# Side-chain replacements in a minibinder against a Treponema DUF5104 protein

The target is a DUF5104 domain-containing protein from an unclassified Treponema.

Target sequence: MKKLFYVVVYGMILFTEGWGWPLIFQDMKHIEKKKAEALLLAIKNKDKISFKKHFIPHIEHFSSHYDEDVDHLFERFQIQTYEVIDVMVYESALYQDGEGIVQWNVSMLIATDIGELRLMFVDVRKDYRHKENVGIRGLFLLEERKADEIDFDDFDLSTLPYGVYVESIK

Starting binder sequence: RITIIIQRLSVENRRGNSYDFLKLTIIIEDDDGNITTITIEIDVITIVDDDGDVTVSVSVSITIEKRQ

Co-folded model of the target and the binder:
Amino acid sequence: MKKLFYVVVYGMILFTEGWGWPLIFQDMKHIEKKKAEALLLAIKNKDKISFKKHFIPHIEHFSSHYDEDVDHLFERFQIQTYEVIDVMVYESALYQDGEGIVQWNVSMLIATDIGELRLMFVDVRKDYRHKENVGIRGLFLLEERKADEIDFDDFDLSTLPYGVYVESIK
Amino acid sequence: RITIIIQRLSVENRRGNSYDFLKLTIIIEDDDGNITTITIEIDVITIVDDDGDVTVSVSVSITIEKRQ
Repeated sequence: MKKLFYVVVYGMILFTEGWGWPLIFQDMKHIEKKKAEALLLAIKNKDKISFKKHFIPHIEHFSSHYDEDVDHLFERFQIQTYEVIDVMVYESALYQDGEGIVQWNVSMLIATDIGELRLMFVDVRKDYRHKENVGIRGLFLLEERKADEIDFDDFDLSTLPYGVYVESIK
Repeated sequence: RITIIIQRLSVENRRGNSYDFLKLTIIIEDDDGNITTITIEIDVITIVDDDGDVTVSVSVSITIEKRQ
């Protein structure tokens, strides 16, 4: 029984080399917290170029108002200090015949000099069909007090539309 | 045919209390139609008390099922 356990665990480690298993053993909280801090630093420094580098290539093909929405985000949230204080990362991935997408759905509470903000984003970690399609595909930033007004029975972070959203998804 | 289903959740607050969950399901169907299903569940709960003492609880479950 214990011998079978070790064979299964070891065999699964070996299987993950070609199927994205290294991503399973990564610290999702640590990786996404570092990315959130880089995004917040870009916002603080008004560095839209660094901010946009975290998104999937050609995001403007999937979100026609992307550049304008980034401009709006930078105008609305002028922060000087920030701290990530609560972190949630969720993944559900299906792999079949060497194909699939791995995405991490992120929600973080950010303490800032302008109040508490809710930062949410969908981060594509790997796309086996389109290997260049890695990065954030959707990001939503709003005041935490307004996030409490969202009916989360009707809101599914994993389906956040492509692009950047400030205060509302419309 | 090999099917892999991965479900992960990771939560942490400012105090450092955390919950990490991994469920891994591997479904292997051979050419004869035999199906082997391997399920691994791992739960890790970390509690930091008021004195800064840390308690870590780990639960591991492995199930192997074969259907012919």

All structures and binding changes described here are computed predictions, not laboratory measurements.

## 1. R1L and R8F

Making R1L and R8F in the binder's first strand brings a large predicted loss. In the starting design, binder R1 rests against target Q96, while R8 forms a salt bridge with target E91 and hydrogen bonds to the target backbone at L23, I24 and Q26. Phenylalanine's ring cannot form these bonds, a plausible cause, though the variant has no reliable placement to inspect. The starting design remains the baseline.

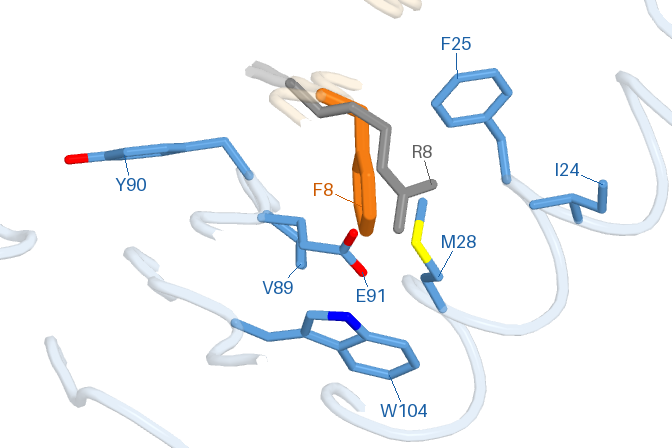
R8F near target I24, M28 and E91, with the old side chain gray, the new one orange and target residues blue. Throughout, dashed lines are the polar contacts of just the one model drawn; the text counts only contacts that most of the models share.

## 2. T3S, I5D and I6V

Predicted binding is essentially unchanged by T3S, I5D and I6V, all in the first strand. Binder S3 gains a hydrogen bond to target Q96, D5 loosens the contact with target L94, and V6 still packs against target I24 and Y95. Gains and losses may offset each other, and the baseline stays.

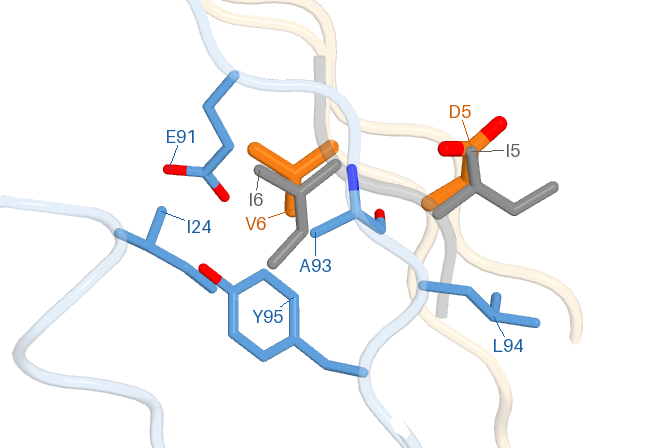
I6V and I5D beside target I24, L94 and Y95.

## 3. R8F, E12V and I40V

Together, R8F, E12V and I40V are expected to reduce affinity sharply, and are discarded. The binder cannot be placed with confidence. Besides losing the arginine, it gives up the charge that paired E12 with target K29. Binder I40, in the third strand, only grazed target M12, so it seems a less likely cause.

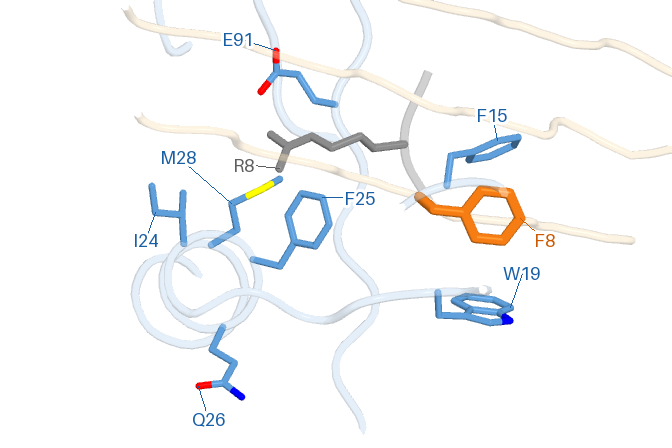
R8F among target I24, Q26, M28 and E91.

## 4. I5T, N13S and L24A

With I5T, N13S and L24A, the modelled interface holds level, so the baseline stands. Binder T5 barely reaches target L94, again suggesting that packing there is dispensable. S13, like the asparagine before it, only brushes target I85 and D86, and second-strand position 24 has no lasting contact in either form.

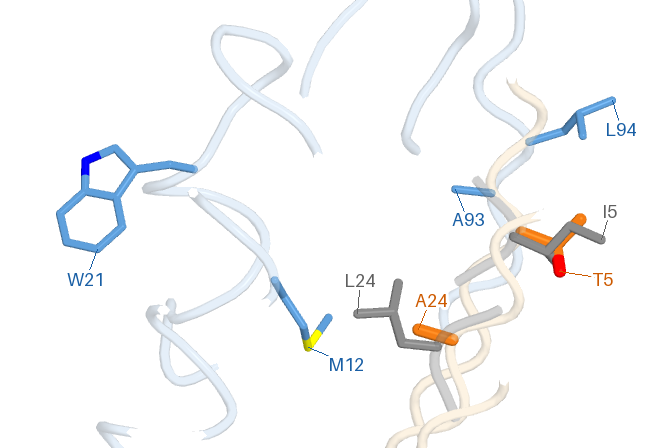
I5T and L24A with target M12, W21, A93 and L94.

## 5. L9Y, L22Y and I40F

The aromatic replacements L9Y, L22Y and I40F are predicted to impair binding and are not kept. Binder Y9 retains leucine's contacts with target M88 and Y90, but position 22 moves from target I24 to F15 and F25, and F40 finds no steady partner. Binder R1, I4 and I5 each lose packing, so the added bulk may disturb how the first strand sits.

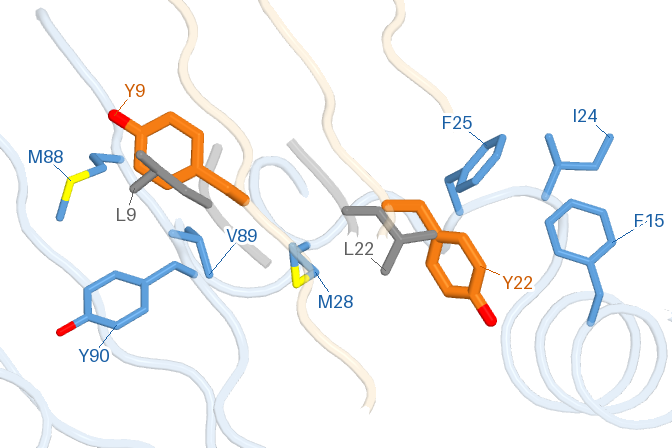
L9Y and L22Y near target F15, F25, M88 and Y90.

## 6. R8T, D20Y and I64V

The modelled interface deteriorates severely with R8T, D20Y and I64V, and the baseline is retained. No dependable bound arrangement emerges. Threonine is probably too short to reach the arginine's partners, and tyrosine cannot reproduce the salt bridge from binder D20 to target K29. Binder I64, in the fourth strand, had no stable contact to lose.

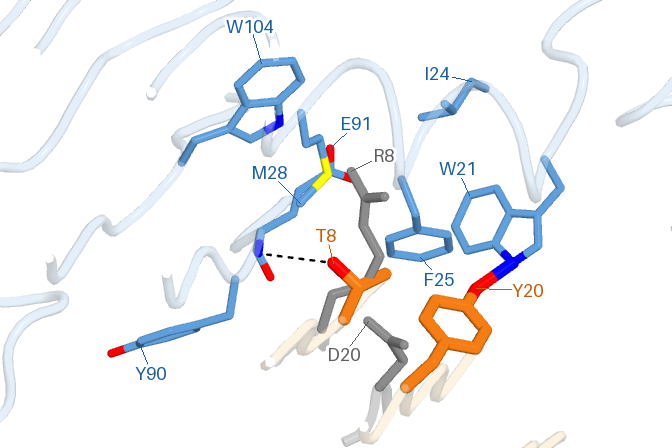
R8T and D20Y near target I24, F25, M28 and E91.

## 7. R1L and I64M

R1L and I64M make no appreciable predicted difference and are left behind. Binder L1 lies against target Q96 as arginine did, and M64 just reaches target L4. That R1L is tolerated here points to R8F as the likelier source of the loss in variant 1.

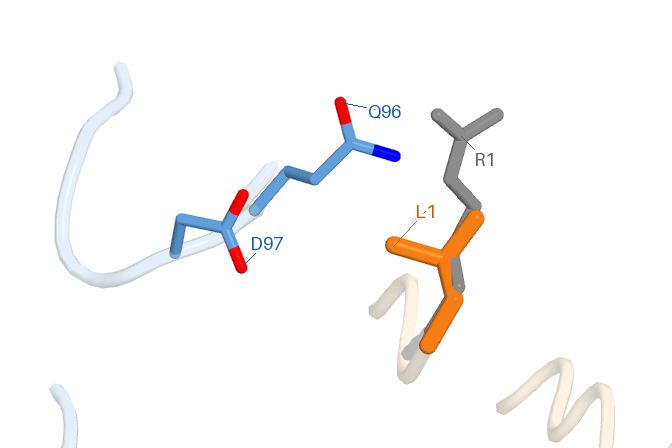
R1L beside target Q96 and D97, with the old binder laid onto the new pose.

## 8. Q7N and D43E

Q7N with D43E gives a predicted gain, and this variant becomes the baseline. Binder Q7 only skimmed target E91 and S92, whereas asparagine, one methylene shorter, hydrogen bonds to S92. Third-strand position 43 has no steady contact before or after. The better-placed amide may explain the gain, which comes despite losing the salt bridge from binder E12 to target K29, but neither replacement is tested alone.

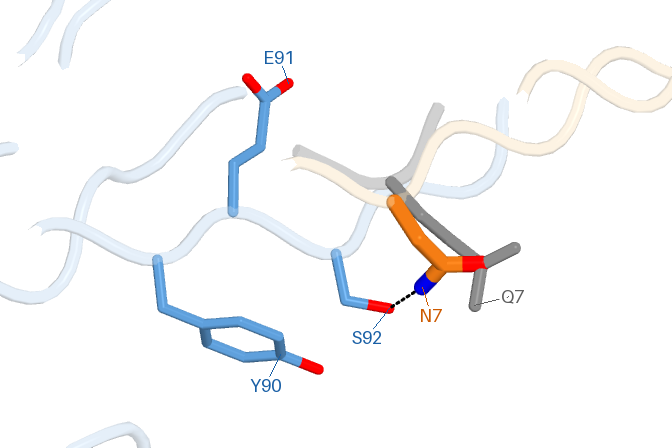
Q7N beside target Y90, E91 and S92.

## 9. R1G and S57T

Expected affinity stays about the same with R1G and S57T, and neither is adopted. Glycine removes the salt bridge that binder R1 makes with target D97 in the current baseline, while fourth-strand position 57 remains unengaged. A charge pair at the flexible end of a chain may be worth little.

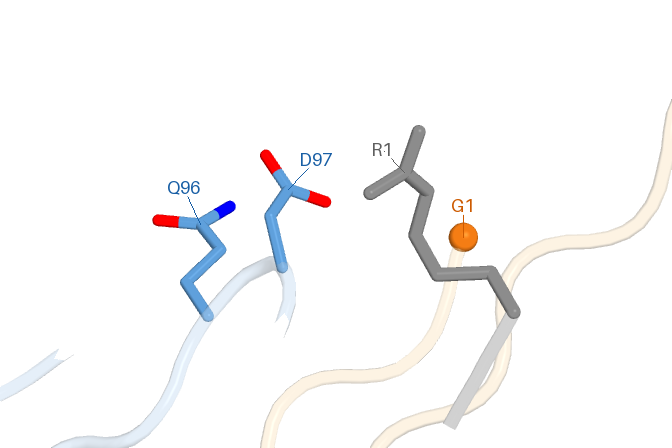
R1G near target Q96 and D97.

## 10. S18A and L24M

The second-strand replacements S18A and L24M are predicted to be neutral, leaving the baseline in place. The binder shifts on the target, yet A18 makes only glancing contact with target K29, and M24 engages no more steadily than leucine did.

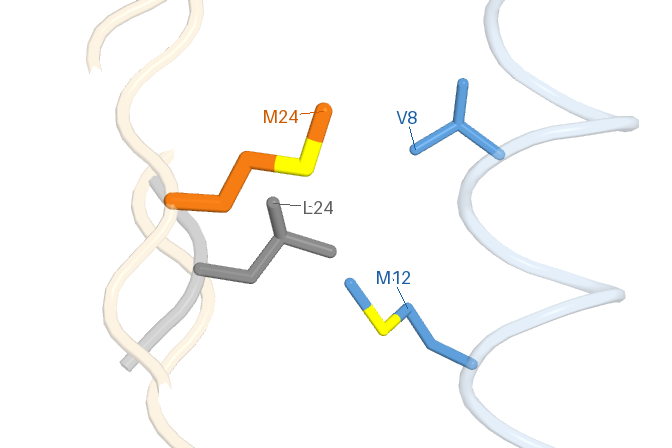
L24M with target V8 and M12.

## 11. R8E and I62S

A predicted loss follows from R8E and I62S, so both are dropped. Binder E8 keeps the packing against target I24, M28 and E91 and the main-chain hydrogen bond to E91. However, arginine's side-chain bonds to the target backbone vanish, and a negative charge now sits beside E91 where a salt bridge was. Packing alone appears insufficient here. Binder S62 merely brushes target L4.

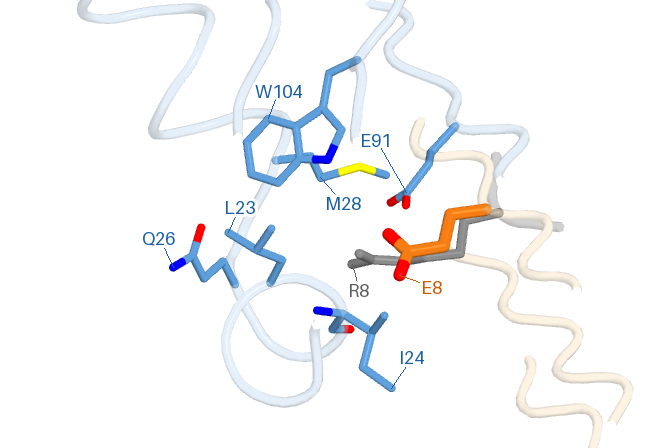
R8E among target L23, I24, Q26, M28 and E91.

## 12. S18A, F21Y and S59D

The modelled interface improves with S18A, F21Y and S59D, and all three enter the baseline. Their own contacts do not explain why: binder A18 hardly touches target K29, and Y21 and D59 have no consistent partners. Elsewhere, binder R14 gains a salt bridge with target E83 and binder T3 packs against target L94, while R1 loses its salt bridge. The benefit may be indirect.

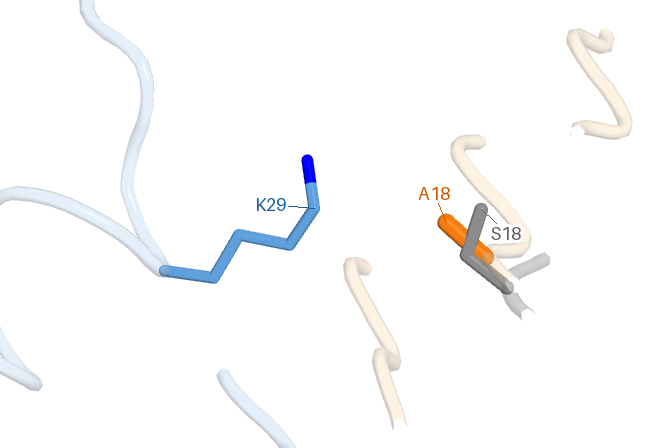
S18A beside target K29.

## 13. I2S and I6E

I2S and I6E leave predicted binding much as it was and are not carried forward. Binder S2 gains backbone hydrogen bonds with target D97, and E6 both packs against and hydrogen bonds to target Y95. But E6 also brings its charge close to target E91, whose salt bridge with binder R8 is lost. These effects may cancel.

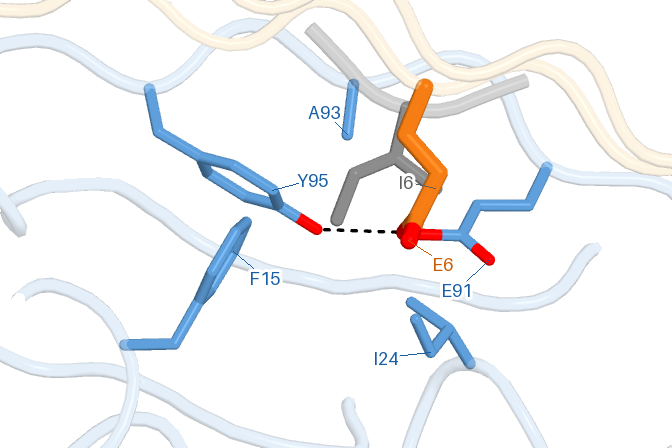
I6E near target I24, E91, A93 and Y95.

## 14. R8F and L9K

Combining R8F with L9K is predicted to impair binding greatly, and the baseline is unchanged. The binder's position becomes too uncertain to read new contacts. The arginine's polar bonds are again unavailable, and charged lysine may be a poor substitute for binder L9 against the nonpolar side chain of target M88.

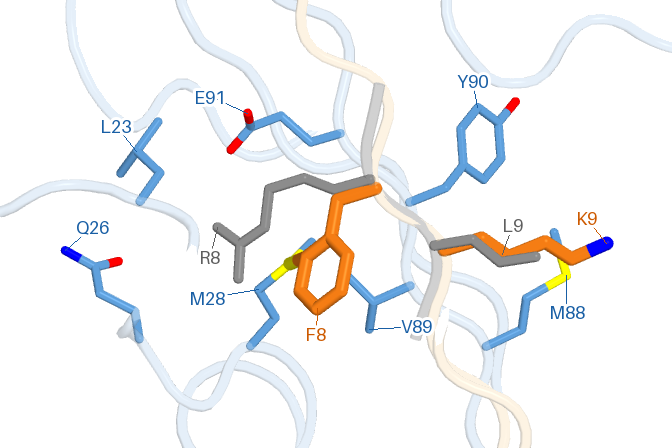
R8F and L9K near target M28, M88, Y90 and E91.

## 15. R8F and R14Y

R8F and R14Y produce a large predicted loss and are set aside. This time the ring's contacts can be read: binder F8 packs against target M28, V89, Y90, E91 and W104, but lacks arginine's salt bridge and side-chain hydrogen bonds. In the binder's loop, Y14 keeps hold of target I85 but forfeits the salt bridge to E83. Aromatic packing apparently does not make up for the missing polar bonds.

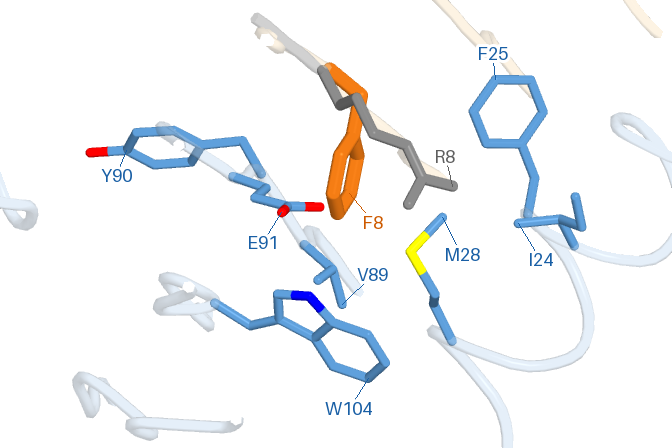
R8F among target M28, V89, Y90, E91 and W104.

## 16. D20L, L22A and L24H

D20L, L22A and L24H, along the second strand, are expected to reduce affinity, so the baseline holds. Binder L20 loses the salt bridge to target K29, and A22 loses a faint contact with target I24. Binder H24 hydrogen bonds to target Y10 and packs against Y10 and I24, but this seems not to compensate, especially as the bridge from binder R14 to target E83 also goes.

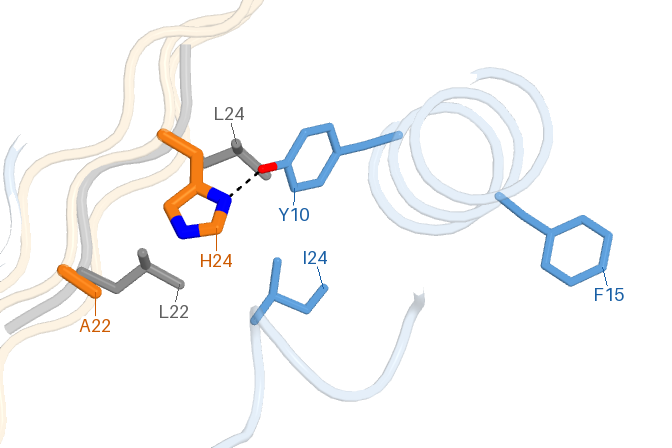
L24H and L22A with target Y10, F15 and I24.

## 17. I6L and I62V

With I6L and I62V, the modelled interface deteriorates, and neither is retained. Binder L6 keeps its backbone bond to target A93 but no longer packs against Y95. Valine and glutamate both preserved that packing in neutral variants, so its loss is a reasonable suspect. Binder V62 gives up only a marginal contact with target V8.

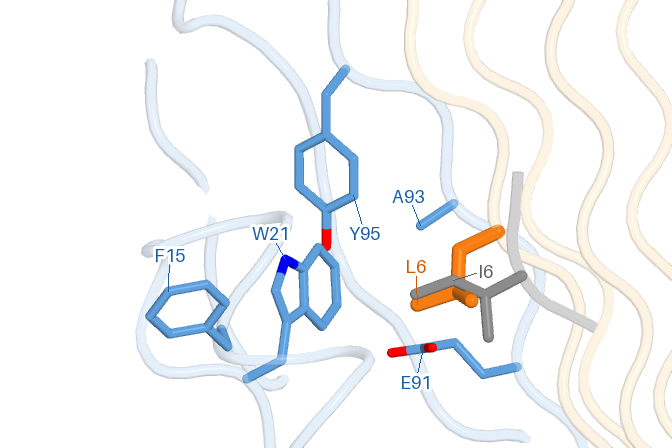
I6L near target E91, A93 and Y95.

## 18. R15K and L24E

R15K and L24E are predicted to improve binding, and both join the baseline. Neither the loop position nor the second-strand position contacts the target steadily, before or after, so direct contacts offer no explanation. The first strand does adjust: binder I2 gains backbone hydrogen bonds with target D97, N7 switches its hydrogen bond from target S92 to Y90, and packing against target L94 is lost.

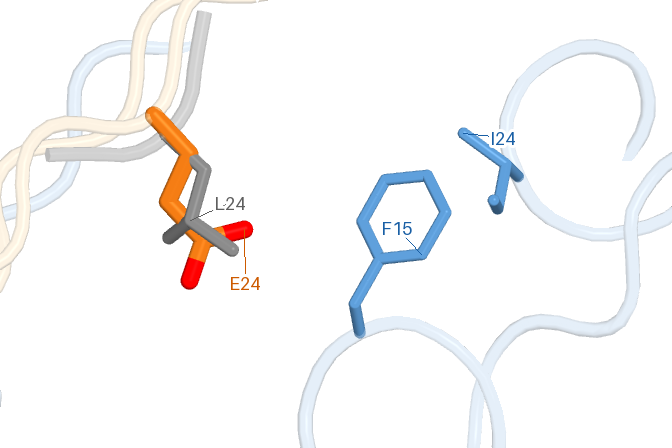
L24E with target F15 and I24.

## The resulting design and what the target wants

Variant 18 is the best design overall, carrying Q7N, R15K, S18A, F21Y, L24E, D43E and S59D. Its interface is confidently modelled and shows a large predicted gain over the start.

Final binder sequence: RITIIINRLSVENRKGNAYDYLKETIIIEDDDGNITTITIEIEVITIVDDDGDVTVSVDVSITIEKRQ

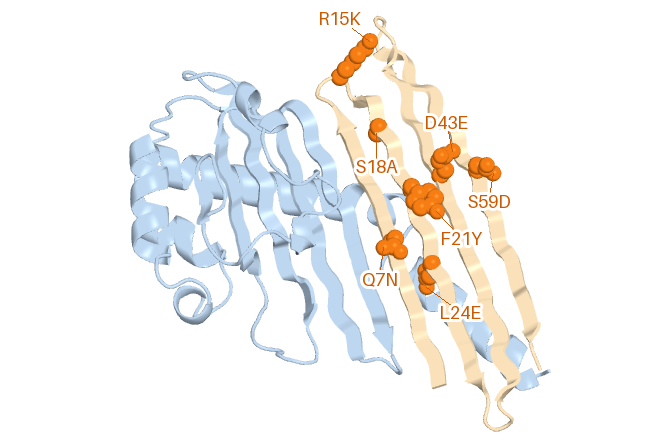
The whole final complex, with the target pale blue, the binder pale orange and side chains that differ from the start as orange spheres.

The predictions favor a binder whose first strand and following loop pair, backbone to backbone, along target I85 to D97. Above all they favor arginine at binder position 8, which reaches both target E91 and the backbone of I24. Every variant that replaces it fares worse, though each carries other replacements too.

Along that strand, the favored design has isoleucines at 4 and 6 against target Y95, a short amide at 7 beside target Y90, and nonpolar L9 and V11 over target M88. Acidic binder residues at 12 and 20 pair with target K29, and basic R14 with target E83. Nonpolar binder L22 and I42 cover target F25, while V44 and V58 cover target W21.

The predictions argue against aromatic, short or acidic side chains at binder position 8. More tentatively, they disfavor leucine at 6, removing the acid at 20, and adding several aromatic rings at once. Binder positions 1 and 5 appear tolerant. Most retained replacements make little direct contact and arrive in groups, so their individual contributions remain uncertain.